# Nanobody variants against a glyoxalase-like protein

The nanobody covers a surface made mostly of loops on its target, a glyoxalase-like domain-containing protein from Rhodobacterales. Phenylalanines, valines and prolines give the patch a largely nonpolar character, with an arginine and a glutamate adding charge.

Target sequence: MVLGIDHIAISAGRLQEGVEYVEAALGVPLEAGGRHLRFGTHNRLLNLGELYLEVIAIDPQAEAPFVPRWFDLDRFSGRPRPTNWICRAEAMGPALKAALPQTGPSVAVSRGDLNWLISVPETGILPLDNMAPALIDWLGNPAPAQKLPDRGCRLRQLKIAHPQAELLAAYLAAQLQDDRVLIEKADQPQLSVCLTTPTGEVVLE

Starting nanobody: QLQLVESGGGLVQAGGSMRLSCAASRNVATFAMGWHRQAPGKQRELVAKILLTTTTYADSVKGRFTISRDNTKNTVYLQMNSLKVEDTAVYYCAAASVASPEDYWGQGTQVTVSS

Predicted structure:
């Protein structure tokens, strides 16, 4: 199965804090996002060409859901930072069959007129301490990036560090052809995102 | 579809004990399962929840109530000890999975704690 990068998620304790962090770092405004009622989260978005960036946080106006929140947000604390990445699948069923254990079932999600499938683990925690990607299928609809204003930011490099990096590398070698992805062995899990912006290169980590 | 049937409610003296059961119509090993209660004139509140081996309790019942599950019987239990008049409510079994668009609820069982 063939995967492509769909987007990168920046988690924050409060959405506005995450937005201020990203806007200050990149020098461009973020676009509006929405709310995800099932998981009690809200977000803001930025076009990265064929990809996008998501700033996501627990929605303080939502009641806590009975299920764990996606993107491991129930456990998130500290400063805004990249925590998750998401790959677009050509076909969700085969993609999930090839995925690492605990990638989770396909979940149907909607926001307004937009509908998609996304893999969500029952615990909210993706494999390899969230260093493995979630899988998304837009069901033939344009990805959100295609509707957002282009502010001139692009992904230059996604660096993924993990003590068991070899497992991630073996999985992705068959699934993802993208020279921007760098997988490194390290003592601690970490995502580092290098973006080109109108005023230069910026690293979010 | 998933159906949940509560049993075990009734009348009990303050200081007493009672065990509620909730039988699910199919396999729920991967579901979050739990109990909510609603006293007259009050909003429904979470009492206890279990997902895999992780349990969560409301502060008002911690130390007195215990949630457990038997996946071979598709059943979740709420053991309620040291019951207080304030525990009087209709108790609802609930189940949810990330894969399901909605939560599932039982019809509820009345628990009445008399002084």
């Amino acid at each position: 199965m063939v995967l492509g990068i769909d987007h990168i998620a920046i988690s924050a304790g409060r959405l506005q804090e995450g937005v201020e962090y990203v806007e200050a770092a990149l020098g461009v405004p973020l676009e509006a996002g929405g709310r995800h009622l099932r998981f009690g989260t809200h977000n803001r978005l930025l076009n990265l060409g064929e990809l996008y960036l998501e700033v996501i946080a627990i929605d303080p106006q939502a009641e806590a859901p009975f299920v764990p929140r996606w993107f491991d947000l129930d456990r998130f604390s500290g400063r805004p930072r990249p925590t998750n990445w998401i790959c677009r699948a050509e076909a969700m069923g085969p993609a999930l069959k090839a995925a690492l254990p605990q990638t989770g079932p396909s979940v149907a999600v909607s926001r307004g007129d937009l509908n998609w499938l996304i893999s969500v683990p029952e615990t909210g925690i993706l494999p390899l301490d969230n260093m493995a990607p979630a899988l998304i299928d837009w069901l033939g609809n344009p990805a959100p990036a295609q509707k957002l204003p282009d502010r001139g930011c692009r992904l230059r490099q996604l660096k993924i560090a993990h003590p068991q990096a070899e497992l991630l590398a073996a999985y992705l070698a068959a699934q993802l052809q993208d020279d921007r992805v760098l997988i490194e062995k390290a003592d601690q899990p970490q995502l580092s995102v290098c973006l080109t912006t109108p005023t230069g290169e910026v690293v979010l980590e | 579809q998933l159906q949940l049937v509560e049993s075990g409610g009734g009348l009990v003296q303050a200081g007493g004990s009672m065990r509620l059961s909730c039988a699910a119509s199919r396999n729920v090993a991967t579901f979050a399962m739990g109990w909510h209660r609603q006293a007259p004139g009050k909003q429904r509140e979470l009492v206890a929840k279990i997902l895999l081996t992780t349990t969560t309790y409301a502060d008002s019942v911690k130390g007195r109530f215990t949630i457990s599950r038997d996946n071979t019987k598709n059943t979740v239990y709420l053991q309620m000890n040291s019951l207080k008049v304030e525990d009087t409510a209709v108790y609802y079994c609930a189940a949810a999975s990330v894969a399901s668009p909605e939560d599932y609820w039982g019809q509820g069982t009345q628990v009445t704690v008399s002084s």

In the starting design, binder Ala32, His36, Lys49, Ala94 and Ala96 gather around target Phe66. The binder's CDR3 loop also sets Val98 against a mostly hydrophobic patch and makes polar contacts with target Arg38 and Glu122.

All structures and outcomes here are computed, not measured, and come from comparing predicted interfaces. Each variant is judged against the parent, the best design so far. Every substitution is in the binder, and numbering runs sequentially along each chain rather than following an antibody scheme.

## 1. What happens with Lys49 to Trp and Pro101 to Glu?

Prediction: The variant ranks far lower than the parent. In CDR2, Lys49 lies against target Phe66 and hydrogen-bonds to its backbone, while Pro101 in CDR3 only grazes target Arg38. The variant cannot be placed reliably. A rigid indole probably cannot reproduce lysine's bond, though either substitution could be responsible.

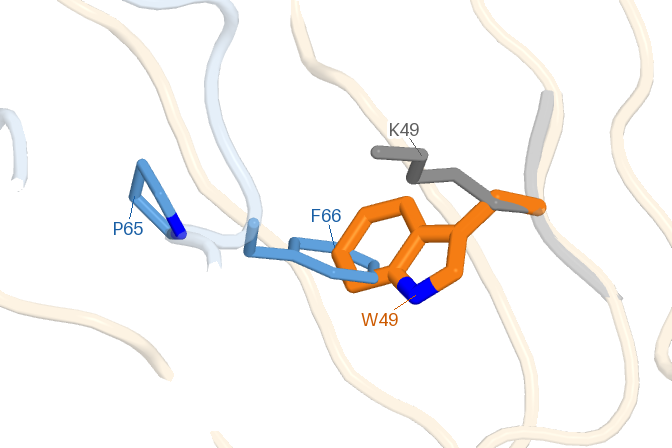
Lys49 to Trp overlaid on the parent's pose near target Pro65 and Phe66, with the old side chain gray, the new one orange and target residues blue. Each close-up shows one of several predicted models, with close polar atoms joined by dashes; a bond that most other predictions lack is treated as absent in the text.

## 2. How does Lys49 to Trp fare with Ala94 to Lys?

Prediction: Predicted affinity decreases sharply. Both original residues touch target Phe66, and no dependable arrangement emerges once they are replaced. Besides removing the Lys49 amine, the pair may force a long, charged CDR3 side chain against a nonpolar ring.

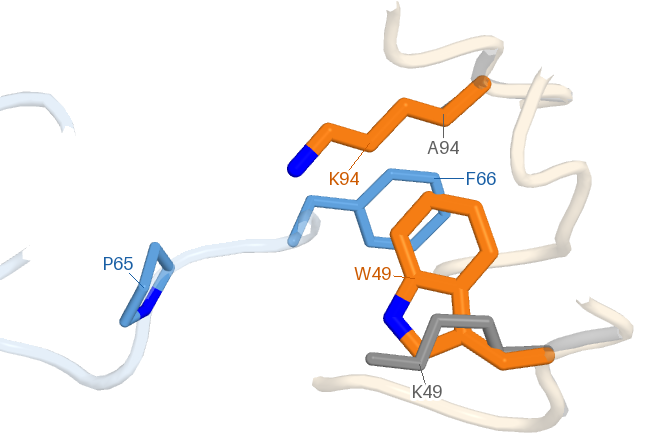
Lys49 to Trp and Ala94 to Lys on the parent's pose, with target Pro65 and Phe66.

## 3. What follows from Ala96 to Val and Asp103 to Glu?

Prediction: This CDR3 pair ranks far below the parent. Ala96 rests against target Phe66, and Asp103 forms a salt bridge with target Arg38. The new contacts are uncertain. Valine may crowd the ring, or glutamate's extra length may misalign the bridge despite preserving the charge.

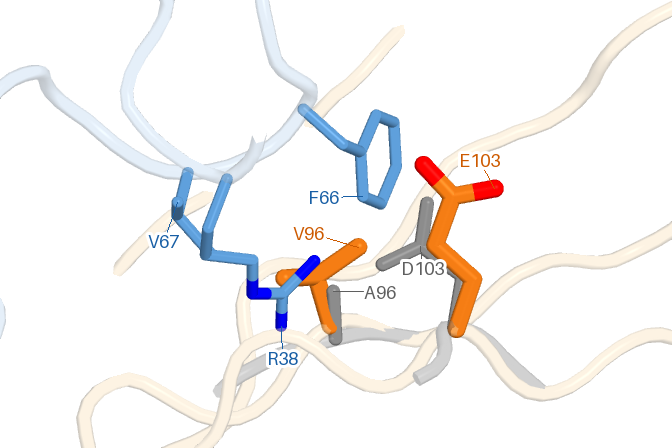
Ala96 to Val and Asp103 to Glu on the parent's pose, with target Arg38, Phe66 and Val67.

## 4. What do Lys49 to Gln and Val98 to Ala do?

Prediction: Modelled affinity decreases. Val98 nestles among target Phe39, Val67, Pro105, Val107, Val120 and Glu122, and its backbone hydrogen-bonds to that glutamate. Alanine would fill less of this space, and glutamine might not reach the backbone of target Phe66 as Lys49 does. Without a trustworthy pose, both explanations remain inferences.

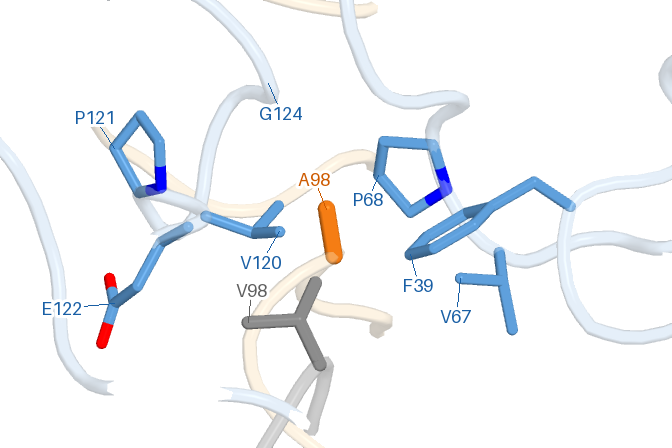
Val98 to Ala among target Phe39, Val67, Val120 and Glu122.

## 5. How do Ser97 to Asp and Val98 to Glu compare with the parent?

Prediction: They rank much lower. Ser97 hydrogen-bonds to target Glu122 and, through its backbone, to target Arg38. The variant's position is unresolved, but acidic side chains here could repel target Glu122, and glutamate is a poor chemical match for Val98's nonpolar surroundings.

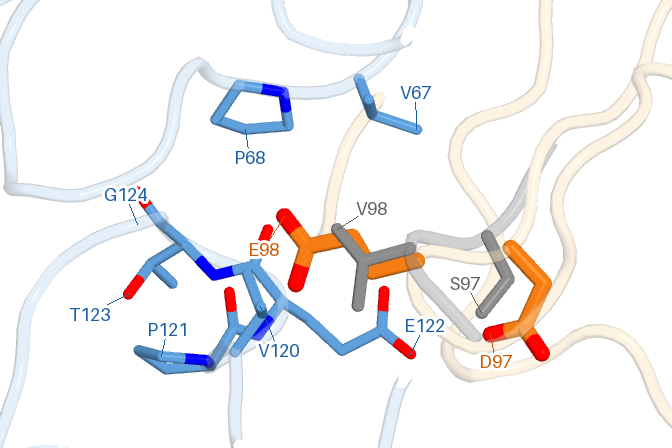
Ser97 to Asp and Val98 to Glu on the parent's pose, near target Val67, Val120 and Glu122.

## 6. What does Val98 to Lys do alone?

Prediction: It causes a large decrease in predicted affinity. Valine's close fit against target Phe39, Val67 and Val120 gives way to a complex with no reliable geometry. This single substitution shows that position 98 matters, probably because its hydrophobic site accommodates length and charge poorly.

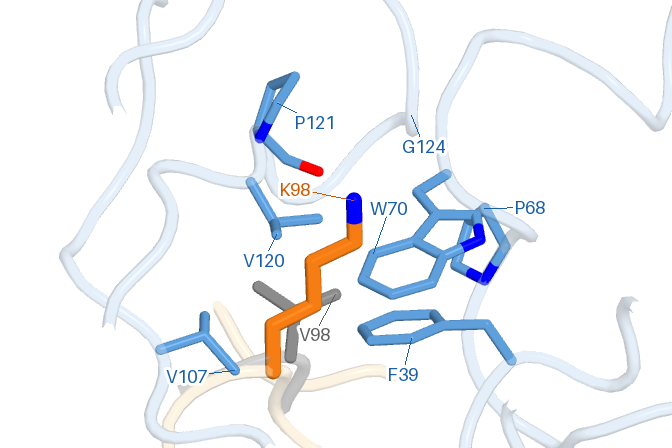
Val98 to Lys on the parent's pose, with target Phe39, Trp70, Val107 and Val120.

## 7. Where do Thr30 to Ile and Leu51 to Met leave the design?

Prediction: It ranks lower. Thr30 in CDR1 only brushes target Glu122, whereas Leu51 in CDR2 leans on target Pro68. Flexible methionine may cover the proline less well than branched leucine, but the variant is not placed securely and the two effects cannot be separated.

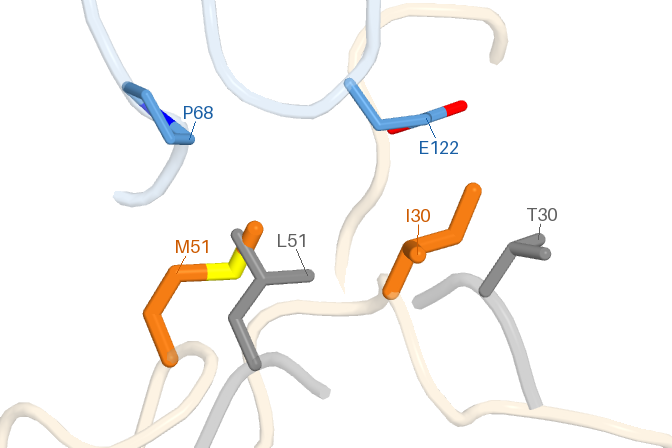
Thr30 to Ile and Leu51 to Met, with target Pro68 and Glu122.

## 8. What is the effect of Ala99 to Val?

Prediction: The ranking is essentially unchanged, and the parent stays. Ala99 in CDR3 skims target Pro105, Val107 and Glu122. Valine makes fuller contact with that proline, and binder Leu51 gains contact with target Thr123, yet the extra packing brings no evident benefit.

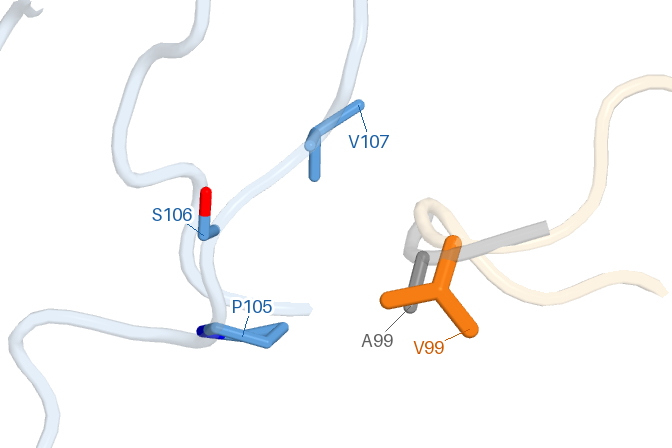
Ala99 to Val beside target Pro105, Ser106 and Val107.

## 9. What comes of Ala32 to Leu and Met33 to Leu?

Prediction: Expected affinity decreases. Within CDR1, Ala32 sits against target Phe66, while Met33 hardly reaches it. The new contacts cannot be read with confidence. Leu32 may be too bulky beside the ring, although Leu33 could also disturb the loop.

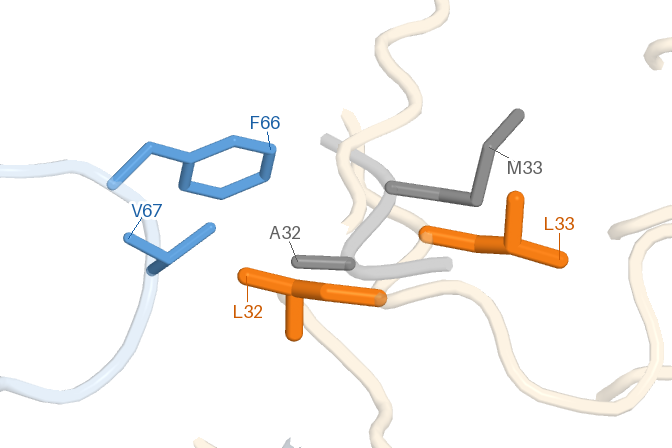
Ala32 to Leu and Met33 to Leu near target Phe66 and Val67.

## 10. How does Gly34 to Val fare?

Prediction: The variant ranks below the parent. Gly34 in CDR1 makes only marginal contact with target Phe66, and the valine version has no well-defined pose. Glycine's lack of a side chain may leave room that the ring needs.

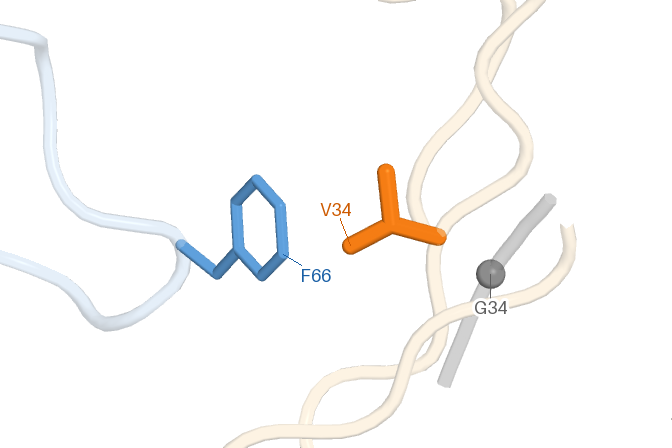
Gly34 to Val next to target Phe66.

## 11. What happens with Val98 to Met and Asp103 to Glu?

Prediction: Computed affinity decreases steeply. The pair alters both Val98's hydrophobic contacts and the residue bridging to target Arg38, leaving the docking uncertain. Methionine is nonpolar but may have an unsuitable shape. Glu103 also appears in variant 3, though neither variant isolates it.

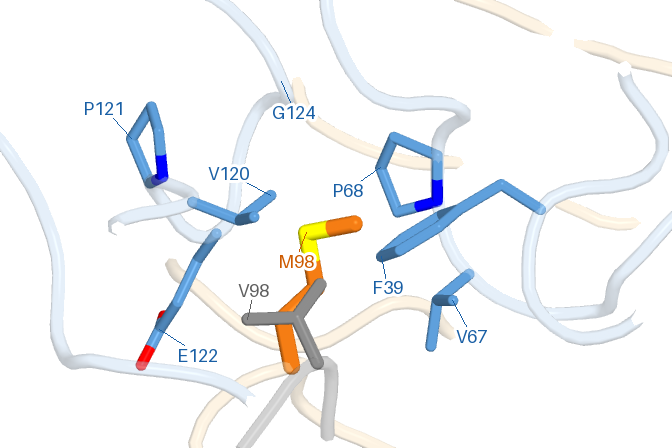
Val98 to Met among target Phe39, Val67, Val120 and Glu122.

## 12. What does Ala32 to Tyr do?

Prediction: The design ranks lower, so the starting sequence remains the parent. Alanine's methyl group meets target Phe66, while tyrosine yields no convincing placement. Aromatic rings can stack, but this result and variant 9 suggest too little room for a large side chain.

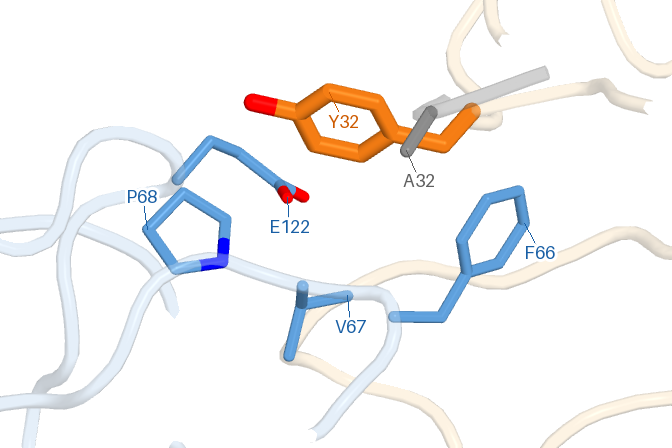
Ala32 to Tyr with target Phe66, Val67, Pro68 and Glu122.

## 13. How does Ala99 to Thr compare?

Prediction: Predicted affinity holds about level, and the substitution is not kept. Threonine turns a glancing contact with target Pro105 into packing, and binder Ser100 gains a hydrogen bond to target Arg38. Together with variant 8, this suggests that position 99 accepts small side chains, polar or not.

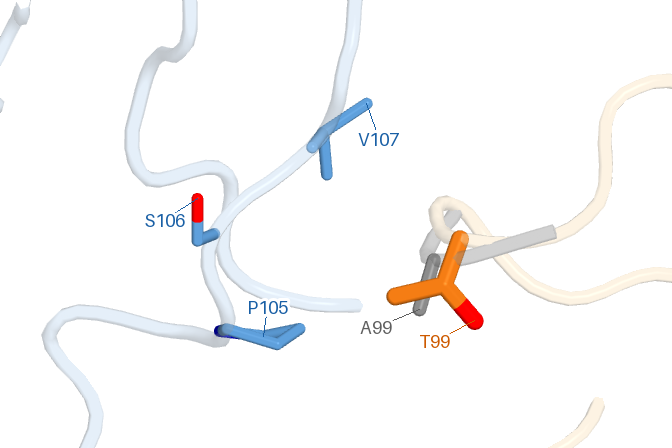
Ala99 to Thr beside target Pro105, Ser106 and Val107.

## 14. What follows from Ser100 to Leu?

Prediction: The variant ranks higher and becomes the parent. Serine and leucine make the same backbone hydrogen bond to target Arg38, so the contacts do not explain the gain. An effect on the shape of CDR3 is one possibility.

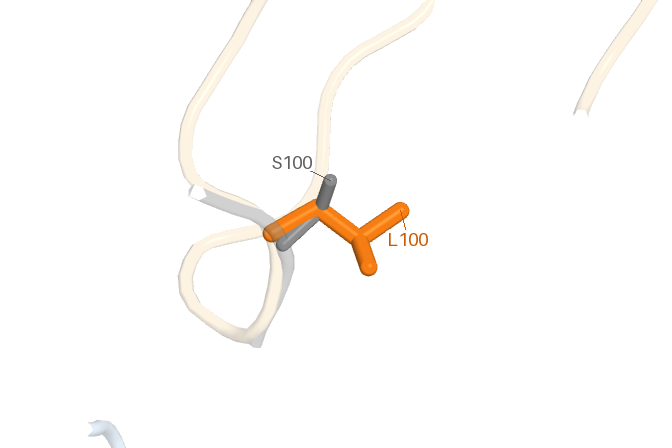
Ser100 to Leu, with no target residue near enough to be drawn.

## 15. What is the effect of Ala32 to Thr?

Prediction: Predicted affinity increases greatly, and Thr32 joins Leu100 in the parent. Like alanine, threonine lies against target Phe66. Binder Val98 also regains contact with target Val107, present at the start but missing in the immediate parent. A small, branched side chain plausibly fills the space by the ring without the crowding suspected for leucine and tyrosine.

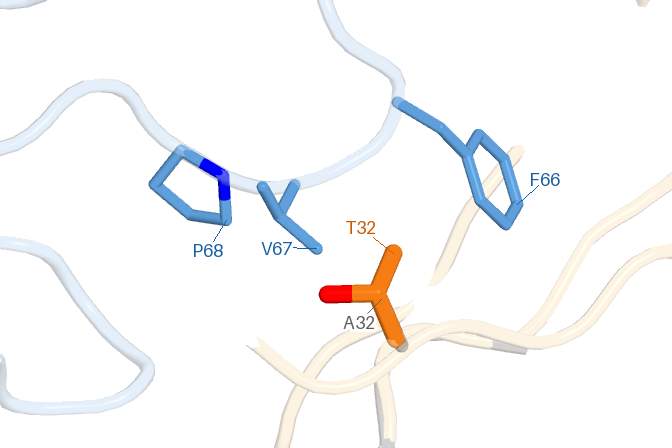
Ala32 to Thr with target Phe66, Val67 and Pro68.

## 16. What do Met33 to Lys and Ala96 to Gly do?

Prediction: The pair ranks higher, and both are carried forward. Lys33, like methionine, scarcely meets target Phe66. Gly96 gives up alanine's packing and only brushes target Phe66 and Val67, while binder Thr32 now settles against that valine. Binder Leu51 loses a contact with target Glu122, as does binder Val98 with target Val107. Glycine may let the target loop seat differently, but neither substitution can be credited alone.

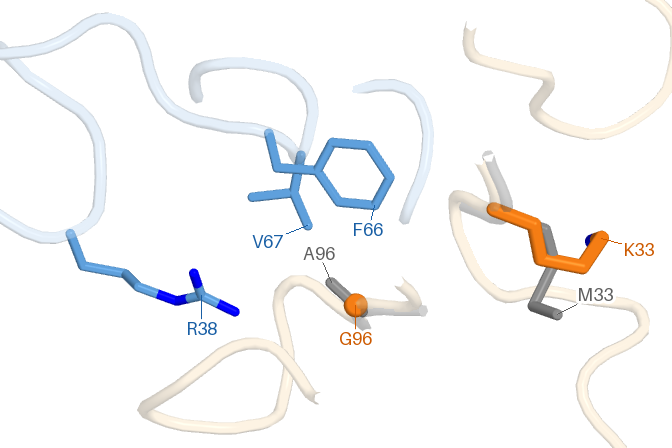
Met33 to Lys and Ala96 to Gly, with target Arg38, Phe66 and Val67.

## The resulting design

The best design overall carries Ala32 to Thr, Met33 to Lys, Ala96 to Gly and Ser100 to Leu. It ranks far higher than the start, and its interface is predicted with confidence.

Final nanobody: QLQLVESGGGLVQAGGSMRLSCAASRNVATFTKGWHRQAPGKQRELVAKILLTTTTYADSVKGRFTISRDNTKNTVYLQMNSLKVEDTAVYYCAAGSVALPEDYWGQGTQVTVSS

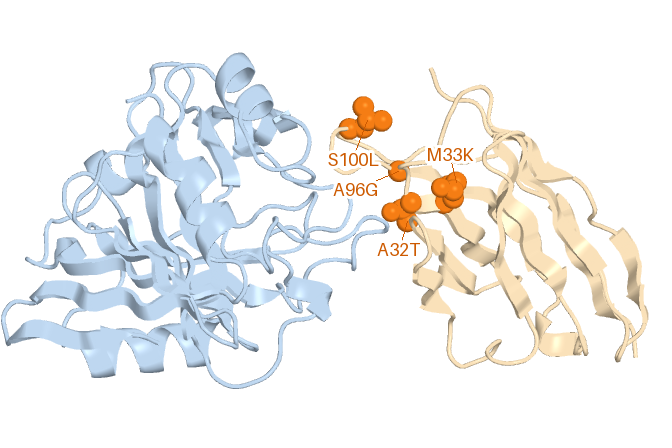
The whole final complex, with the target pale blue, the binder pale orange and side chains that differ from the start as orange spheres.

## What this target wants from a binder

The predictions favor a close but uncrowded cradle for target Phe66, formed by binder Thr32, His36, Leu46, Lys49, Ala94 and Asp103. Threonine at position 32 gives the clearest single gain, while tyrosine there and valine in place of Gly34 rank lower. Paired substitutions suggest, less firmly, keeping positions 94 and 96 small, Lys49 for its hydrogen bond to the target backbone, and Leu51 against target Pro68.

At binder position 98, they favor compact, nonpolar valine against target Phe39, Val67 and Val120. Nearby, the best design keeps Ser97 bonded to target Glu122 and Asp103 bridged to target Arg38. Leucine is preferred to serine at binder position 100, and alanine, valine and threonine do about equally well at 99.

The changes to avoid, on these predictions, are added bulk around target Phe66, charge at binder position 98 and, more tentatively, acidic side chains facing target Glu122 or a longer one in place of binder Asp103.